# Side-chain requirements for a minibinder against cystatin-A5-like

The site on cystatin-A5-like from Poecilia poses a problem of mixed chemistry. Aromatic rings lie among charged and polar groups, spread over strands, loops and a helix, and a binder must cover the nonpolar surface without leaving polar atoms buried and unpaired. Here an 82-residue helical minibinder is mutated, and each variant is compared with the parent, the best design up to that point. All structures and effects on binding come from computation, not from experiment.

Target sequence: MGFPGGEHYATKEIQEICDQVKTKVEEMTGRNLEEFKAFVYRELKNSVSTTYQVKVYVGGTEYFHVLIHQTASETGEVKITVEHVEQHHEKDDVIIPVD

Starting binder: NNNISEEQLEAVLERVEASPHLASFFDYLLEEVSDEVFDDFIDHMVENRAYSIAMFKEDGVEITDEEFDGIIDWLREQKAKR

Structure prediction before any mutation:
């Protein structure tokens, strides 16, 4: 497989999503994370939801790959959930697309 | 050694500002991350030059190697000023 494409550098908006799920990620992993900074992500949208796969720096040489699901209601209310966390990734590890 | 003029750098930075995604990434780097994270992310971009240029192109800003080098130098200068 060649270079997959479809990855983007993080933005303030992606970091805001990461900040909203940080506590849940800590609960799921049993970690106390001093650093939680998005670096790169993939995005998949449909008419009712967005899925983010985010490479998140967590300190030292370690990154997490966090699978985040975001659903918007008709009223604009947003619900954000963490579906999966992969620990112990390195900076250059490729985010494997879901689907 | 950076071989683009100040006018060329200004022009490519205007193209970055016109890309909402890249403009937001630059703001994030300069406003939201520590010096250590900034340096780590910049080092990754430089070490993976072809990948980085491809990501700029996917976000609508096709740049040369010289323009990439100018952008990196500019970002490091902005970090040093904050």
């Amino acid at each position: 497989m060649g270079f997959p494409g479809g990855e983007h550098y993080a933005t303030k908006e992606i970091q805001e999503i990461c900040d909203q799920v940080k506590t849940k990620v800590e609960e799921m992993t049993g970690r106390n994370l001093e650093e939680f900074k998005a670096f790169v992500y993939r995005e998949l949208k449909n008419s009712v939801s967005t899925t983010y796969q985010v490479k998140v720096y967590v300190g030292g040489t370690e990154y997490f790959h966090v699978l985040i699901h975001q659903t918007a209601s008709e009223t604009g209310e947003v619900k954000i959930t963490v579906e999966h966390v992969e620990q112990h990734h390195e900076k250059d590890d490729v985010i494997i697309p879901v689907d | 050694n950076n071989n683009i003029s100040e006018e060329q750098l200004e022009a490519v930075l205007e193209r970055v500002e016109a890309s909402p995604h890249l403009a937001s990434f630059f703001d994030y780097l300069l406003e939201e991350v520590s010096d250590e994270v900034f340096d780590d992310f910049i080092d990754h971009m430089v070490e993976n030059r072809a990948y980085s240029i491809a990501m700029f192109k996917e976000d609508g800003v096709e740049i040369t190697d010289e323009e990439f080098d100018g952008i990196i130098d500019w970002l490091r200068e902005q970090k040093a000023k904050r």

## 1. M55H and E58L

The sequence containing M55H and E58L is predicted to bind the target more loosely. In binder helix 4, M55 lies against target E7, H8 and Y9, whereas the histidine loses H8. Binder E58 only grazes target G5 and G6, and the leucine finds no lasting contact. A flexible methionine may follow this surface better than a polar ring, but the mutations are not separated. The starting design remains the parent.

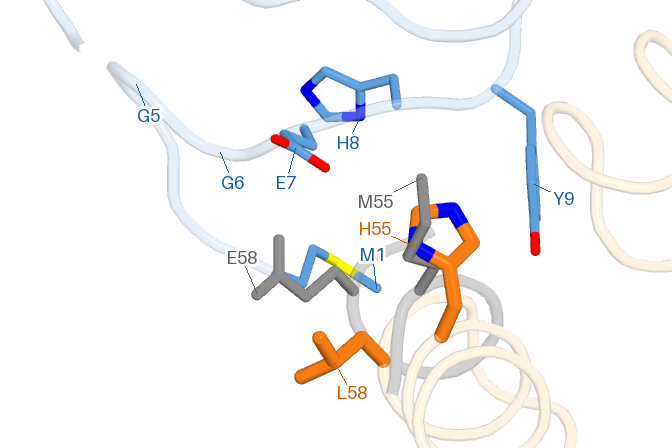
M55H and E58L near target G5, G6, E7, H8 and Y9, with old side chains gray, new ones orange and target residues blue. Each close-up shows one of several predicted models, with close polar atoms joined by dashes; the text follows the consensus of the predictions, so the two can differ.

## 2. F25Y

The binder with F25Y is expected to outbind the parent. Either ring, in helix 2, rests on target Y9, and the added hydroxyl shows no hydrogen bond to the target. Elsewhere, binder D40 gains contact with target Y57, and binder H44 bonds to the backbone of target K91. The benefit may therefore be indirect. This variant becomes the parent.

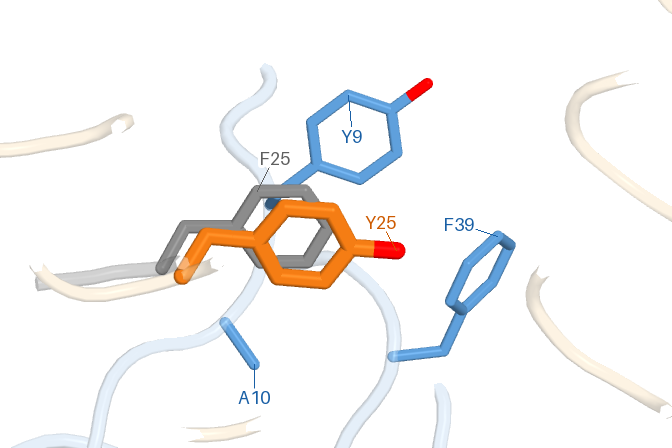
F25Y beside target Y9, A10 and F39.

## 3. Y28F

The computed outcome for Y28F, relative to the parent, is a loss. In binder helix 2, Y28 packs against target A10, T11 and Q15 and hydrogen-bonds to Q15 and the backbone of target A38. Phenylalanine keeps the packing but forms neither bond, which suggests that the hydroxyl helps anchor the helix. The tyrosine stays.

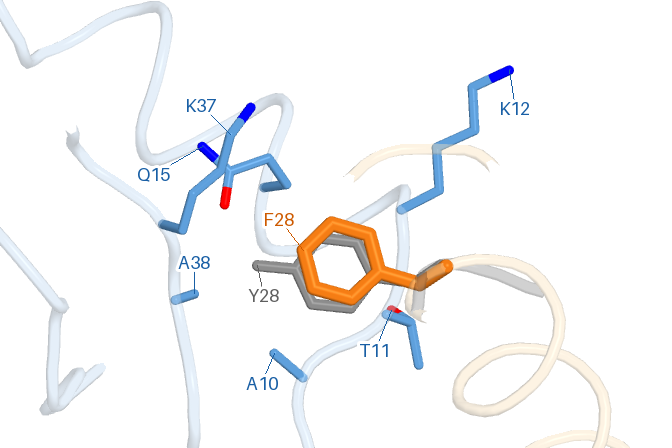
Y28F among target A10, T11, Q15 and A38.

## 4. F41T, D43A and A50S

For F41T, D43A and A50S together, predicted binding is far lower. In the parent, F41 of helix 3 covers target K37, A38, F39 and Y57, binder D43 brushes target K91, and binder A50 touches target F3. The variant cannot be placed reliably on the target, so its contacts are unknown. Removal of the large ring is a plausible cause, though it is not isolated here. The parent is kept.

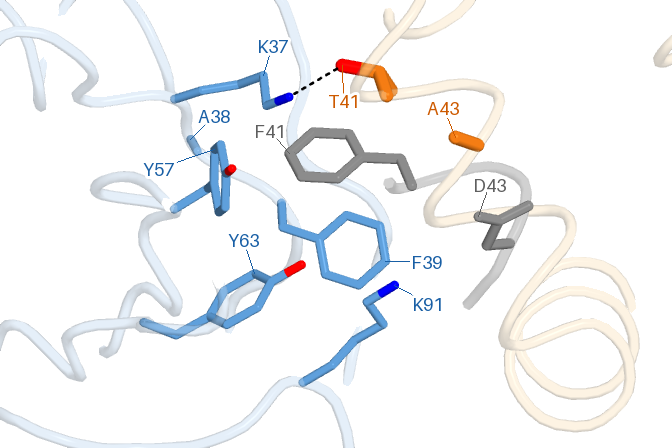
F41T and D43A near target K37, A38, F39, Y57 and K91.

## 5. F41S

The F41S variant is predicted to show much weaker binding than the parent. Serine scarcely reaches target F39 and gives up the ring's other contacts, while the salt bridge from binder D40 to target K91 also disappears. This single mutation implies that the position needs a large nonpolar side chain, and it is discarded.

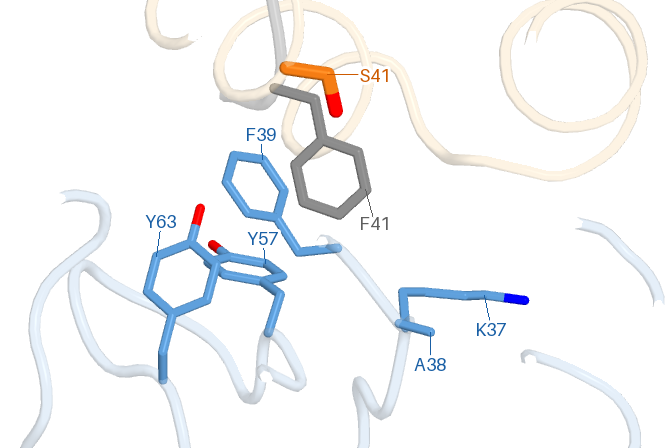
F41S facing target K37, A38, F39 and Y57.

## 6. M45I and M55Y

The modelled complex with M45I and M55Y binds far less tightly than the parent complex. Binder I45, in helix 3, still touches target Y9. Binder Y55 gains a hydrogen bond to that residue's backbone but loses target P4 and E7, and binder D40 loses its bonds to target Y63 and K91. Stiffer replacements for the methionines may displace helix 3, although either could be responsible. Neither is retained.

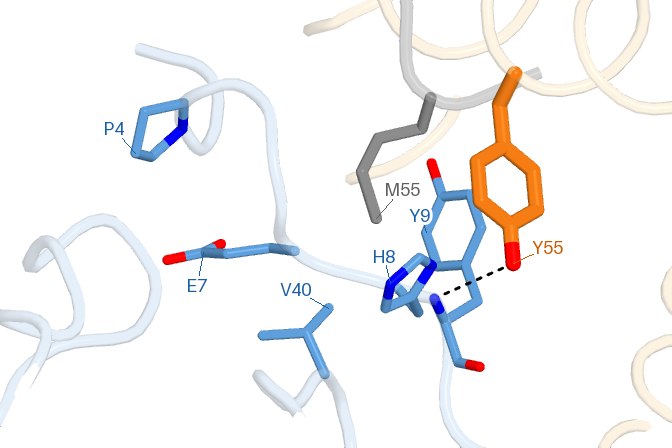
M55Y beside target P4, E7, H8 and Y9.

## 7. M45N

The sequence containing M45N is predicted to bind more loosely. Asparagine keeps the contact with target Y9 and adds a hydrogen bond to it, while binder D59 loses its bond to target H8. The new bond probably does not repay the cost of removing water from an amide and giving up methionine's nonpolar surface. The parent is unchanged.

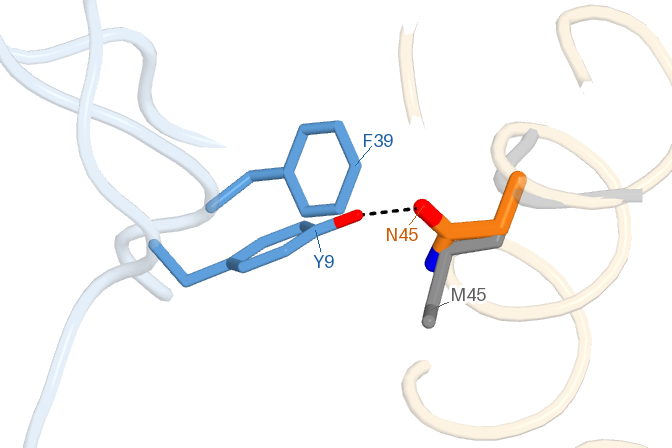
M45N near target Y9 and F39.

## 8. V37A and S52T

The binder with V37A and S52T is computed to outbind the parent. In helix 3, alanine touches target K37 and Y57 just as valine does, while in helix 4, threonine loses serine's hydrogen bond to target Y9. The backbone of binder E32 now bonds to target K37, although binder D40 and H44 lose their bonds to target K91. A smaller residue at binder position 37 may allow a closer approach, but neither mutation can be credited alone. Both enter the parent.

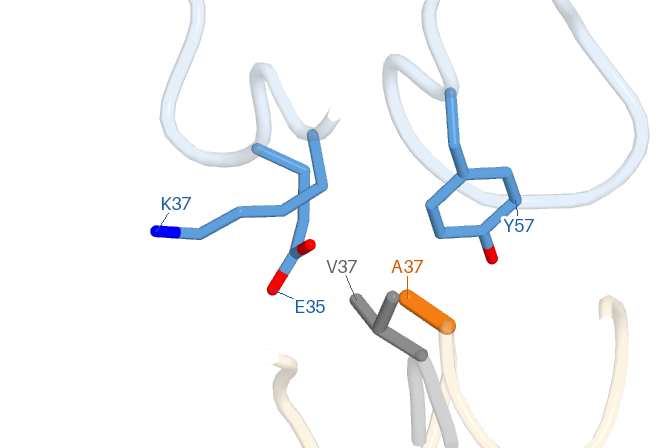
V37A beside target E35, K37 and Y57.

## 9. H21R, Y25F and A54G

Against this parent, the predicted outcome for H21R, Y25F and A54G is a loss. In binder helix 2, H21 bonds to the backbone of target Y9 and packs against target T11 and Y41, whereas arginine touches only target H8. Binder F25 stays on target Y9, and binder G54 barely reaches target F3. The bond from binder E32 to target K37 is lost. Glycine may also loosen helix 4, but the cause is unresolved, and the set is dropped.

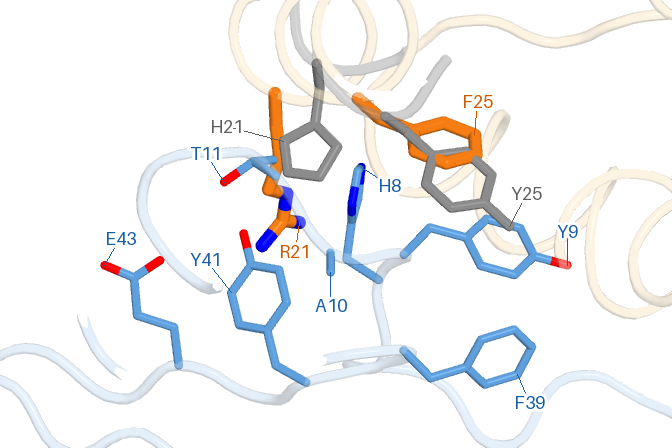
H21R and Y25F near target H8, Y9, T11 and Y41.

## 10. A37M

For A37M, computed binding is much lower. Methionine adds target F39 to alanine's contacts with K37 and Y57, yet binder H21 and E32 lose their hydrogen bonds to target Y9 and K37, respectively. The longer side chain seems to act as a wedge, disturbing contacts well beyond its own. Alanine is retained.

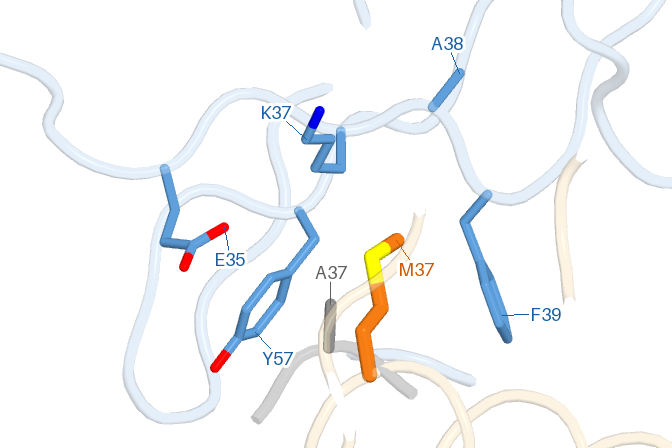
A37M against target K37, F39 and Y57.

## 11. H21I, Y25F and F38Y

The variant with H21I, Y25F and F38Y is expected to bind more strongly than the parent. Binder I21 trades histidine's contacts for packing on target H8, binder F25 remains on target Y9, and binder position 38 has no persistent target contact with either ring. Binder S24 gains hydrogen bonds to target E13 and the backbone of K12, and binder D27 now touches K12, while binder F41 leaves target K37 and A38. Helix 2 may be better seated, though no mutation is isolated. All three are carried forward.

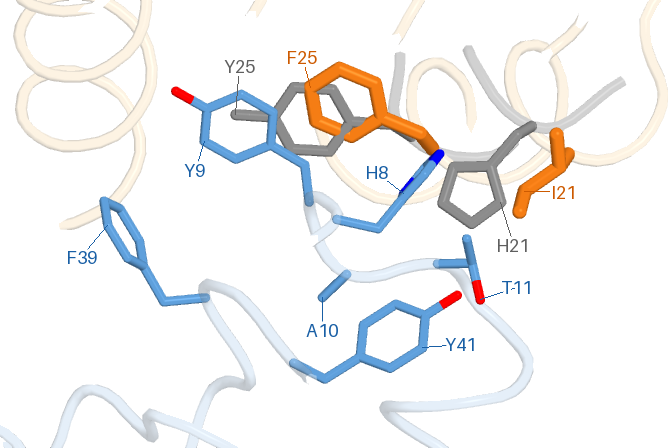
H21I and Y25F near target H8, Y9, T11 and Y41.

## 12. E32N, D40L and Y51Q

The complex with E32N, D40L and Y51Q is predicted to bind far less tightly than the parent. Binder N32 lacks the backbone bond to target K37. Binder L40 touches target F39 and Y57 and bonds through its backbone to K91, but loses aspartate's hydrogen bond to target Y63. Binder Q51 abandons tyrosine's packing on target F3 and P4. Any of these losses could contribute, and the parent stands.

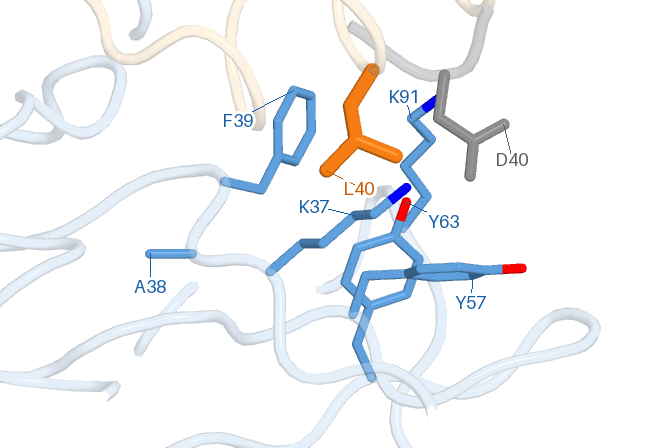
D40L among target F39, Y57, Y63 and K91.

## 13. D40E, Y51F and D59W

The sequence containing D40E, Y51F and D59W is modelled to bind with roughly unchanged tightness. Binder E40 preserves the bond to target Y63 and forms a salt bridge with target K91, as binder E47 loses its own. Binder F51 shifts from target F3 and P4 to E7 and Y9. Binder W59 packs on target H8 without aspartate's hydrogen bond, which binder E58 now supplies. These exchanges may offset one another, and none is adopted.

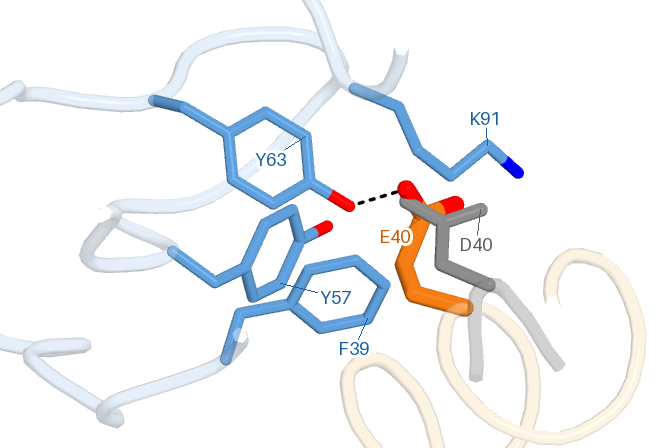
D40E near target F39, Y57, Y63 and K91.

## 14. Y51F

The binder with Y51F alone is expected to approximately match the parent. The ring again moves from target F3 and P4 to E7 and Y9, and binder N48 loses contact with F3. The hydroxyl appears dispensable, perhaps because the ring finds comparable packing nearby. The parent keeps its tyrosine.

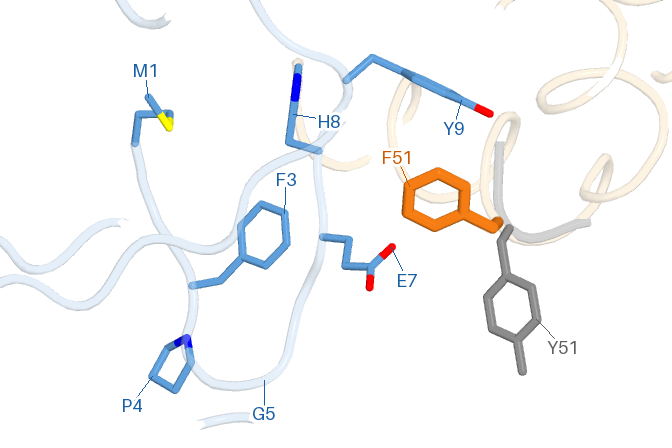
Y51F among target F3, P4, E7 and Y9.

## 15. F25Y, F41R and N48V

The predicted outcome for F25Y, F41R and N48V is a large loss. Binder Y25 still touches target Y9, and binder V48, in a loop, still touches target F3. Binder R41 bonds to the backbone of target K37 and A38 and keeps F39, but loses Y9, while binder D40 loses target F39 and Y63. A charge in this aromatic patch is the likeliest cause, consistent with F41S, though it is not isolated. The variant is set aside.

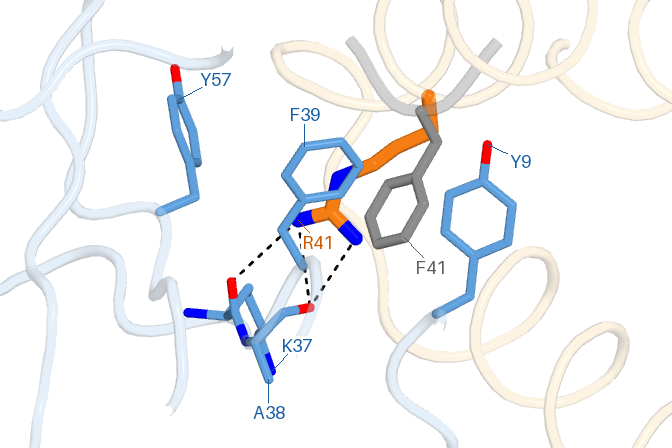
F41R beside target Y9, K37, A38 and F39.

## 16. D40Q

For D40Q, predicted binding is lower. Glutamine keeps the hydrogen bond to target Y63 but moves from F39 and K91 to Y57, and binder S24 and D27 lose their contacts with target K12. Since the similarly sized glutamate is tolerated in variant 13, negative charge near target K91 probably matters more than length. Aspartate stays.

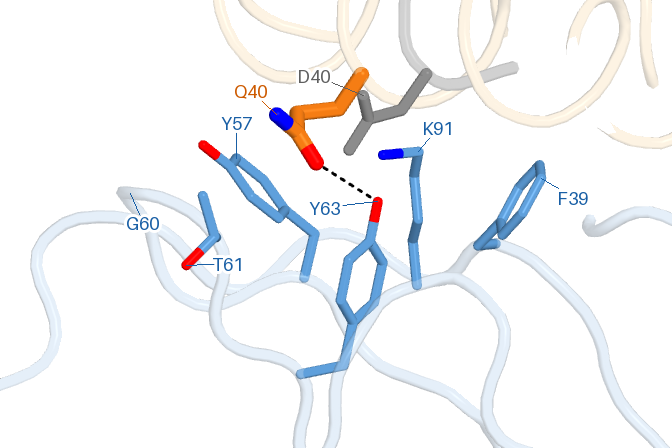
D40Q near target F39, Y57, Y63 and K91.

## What the target asks of a binder

The best design is variant 11, which carries H21I, V37A, F38Y and S52T relative to the start. It has a confidently modelled interface and is predicted to bind far better than the starting binder.

Final binder: NNNISEEQLEAVLERVEASPILASFFDYLLEEVSDEAYDDFIDHMVENRAYTIAMFKEDGVEITDEEFDGIIDWLREQKAKR

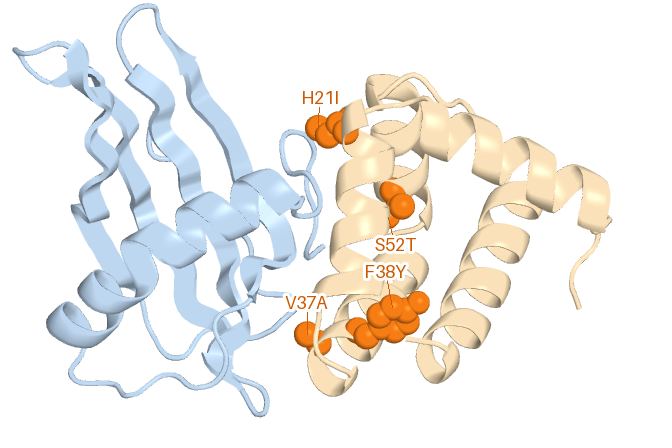
The final complex, with the target pale blue, the binder pale orange and side chains that differ from the start as orange spheres.

The predictions favor a nonpolar core around target Y9 and F39, with phenylalanine at binder position 41, methionine at 45 and an aromatic ring at 25. Toward the target's N-terminus, they favor methionine at binder position 55 and either tyrosine or phenylalanine at 51, although 55 is changed only in combination.

Around this core, the models prefer tyrosine at binder position 28, bonding to target Q15 and the A38 backbone, and an acid at binder position 40, near target Y63 and K91. Binder position 37 is best kept small against target Y57. Binder I21, Y38 and T52 are supported only as members of combinations.

The predictions disfavor small or charged residues at binder position 41, an amide at 40 or 45, and bulk at 37. A new hydrogen bond or contact is no guarantee of improvement, particularly when packing or bonds elsewhere are lost with it.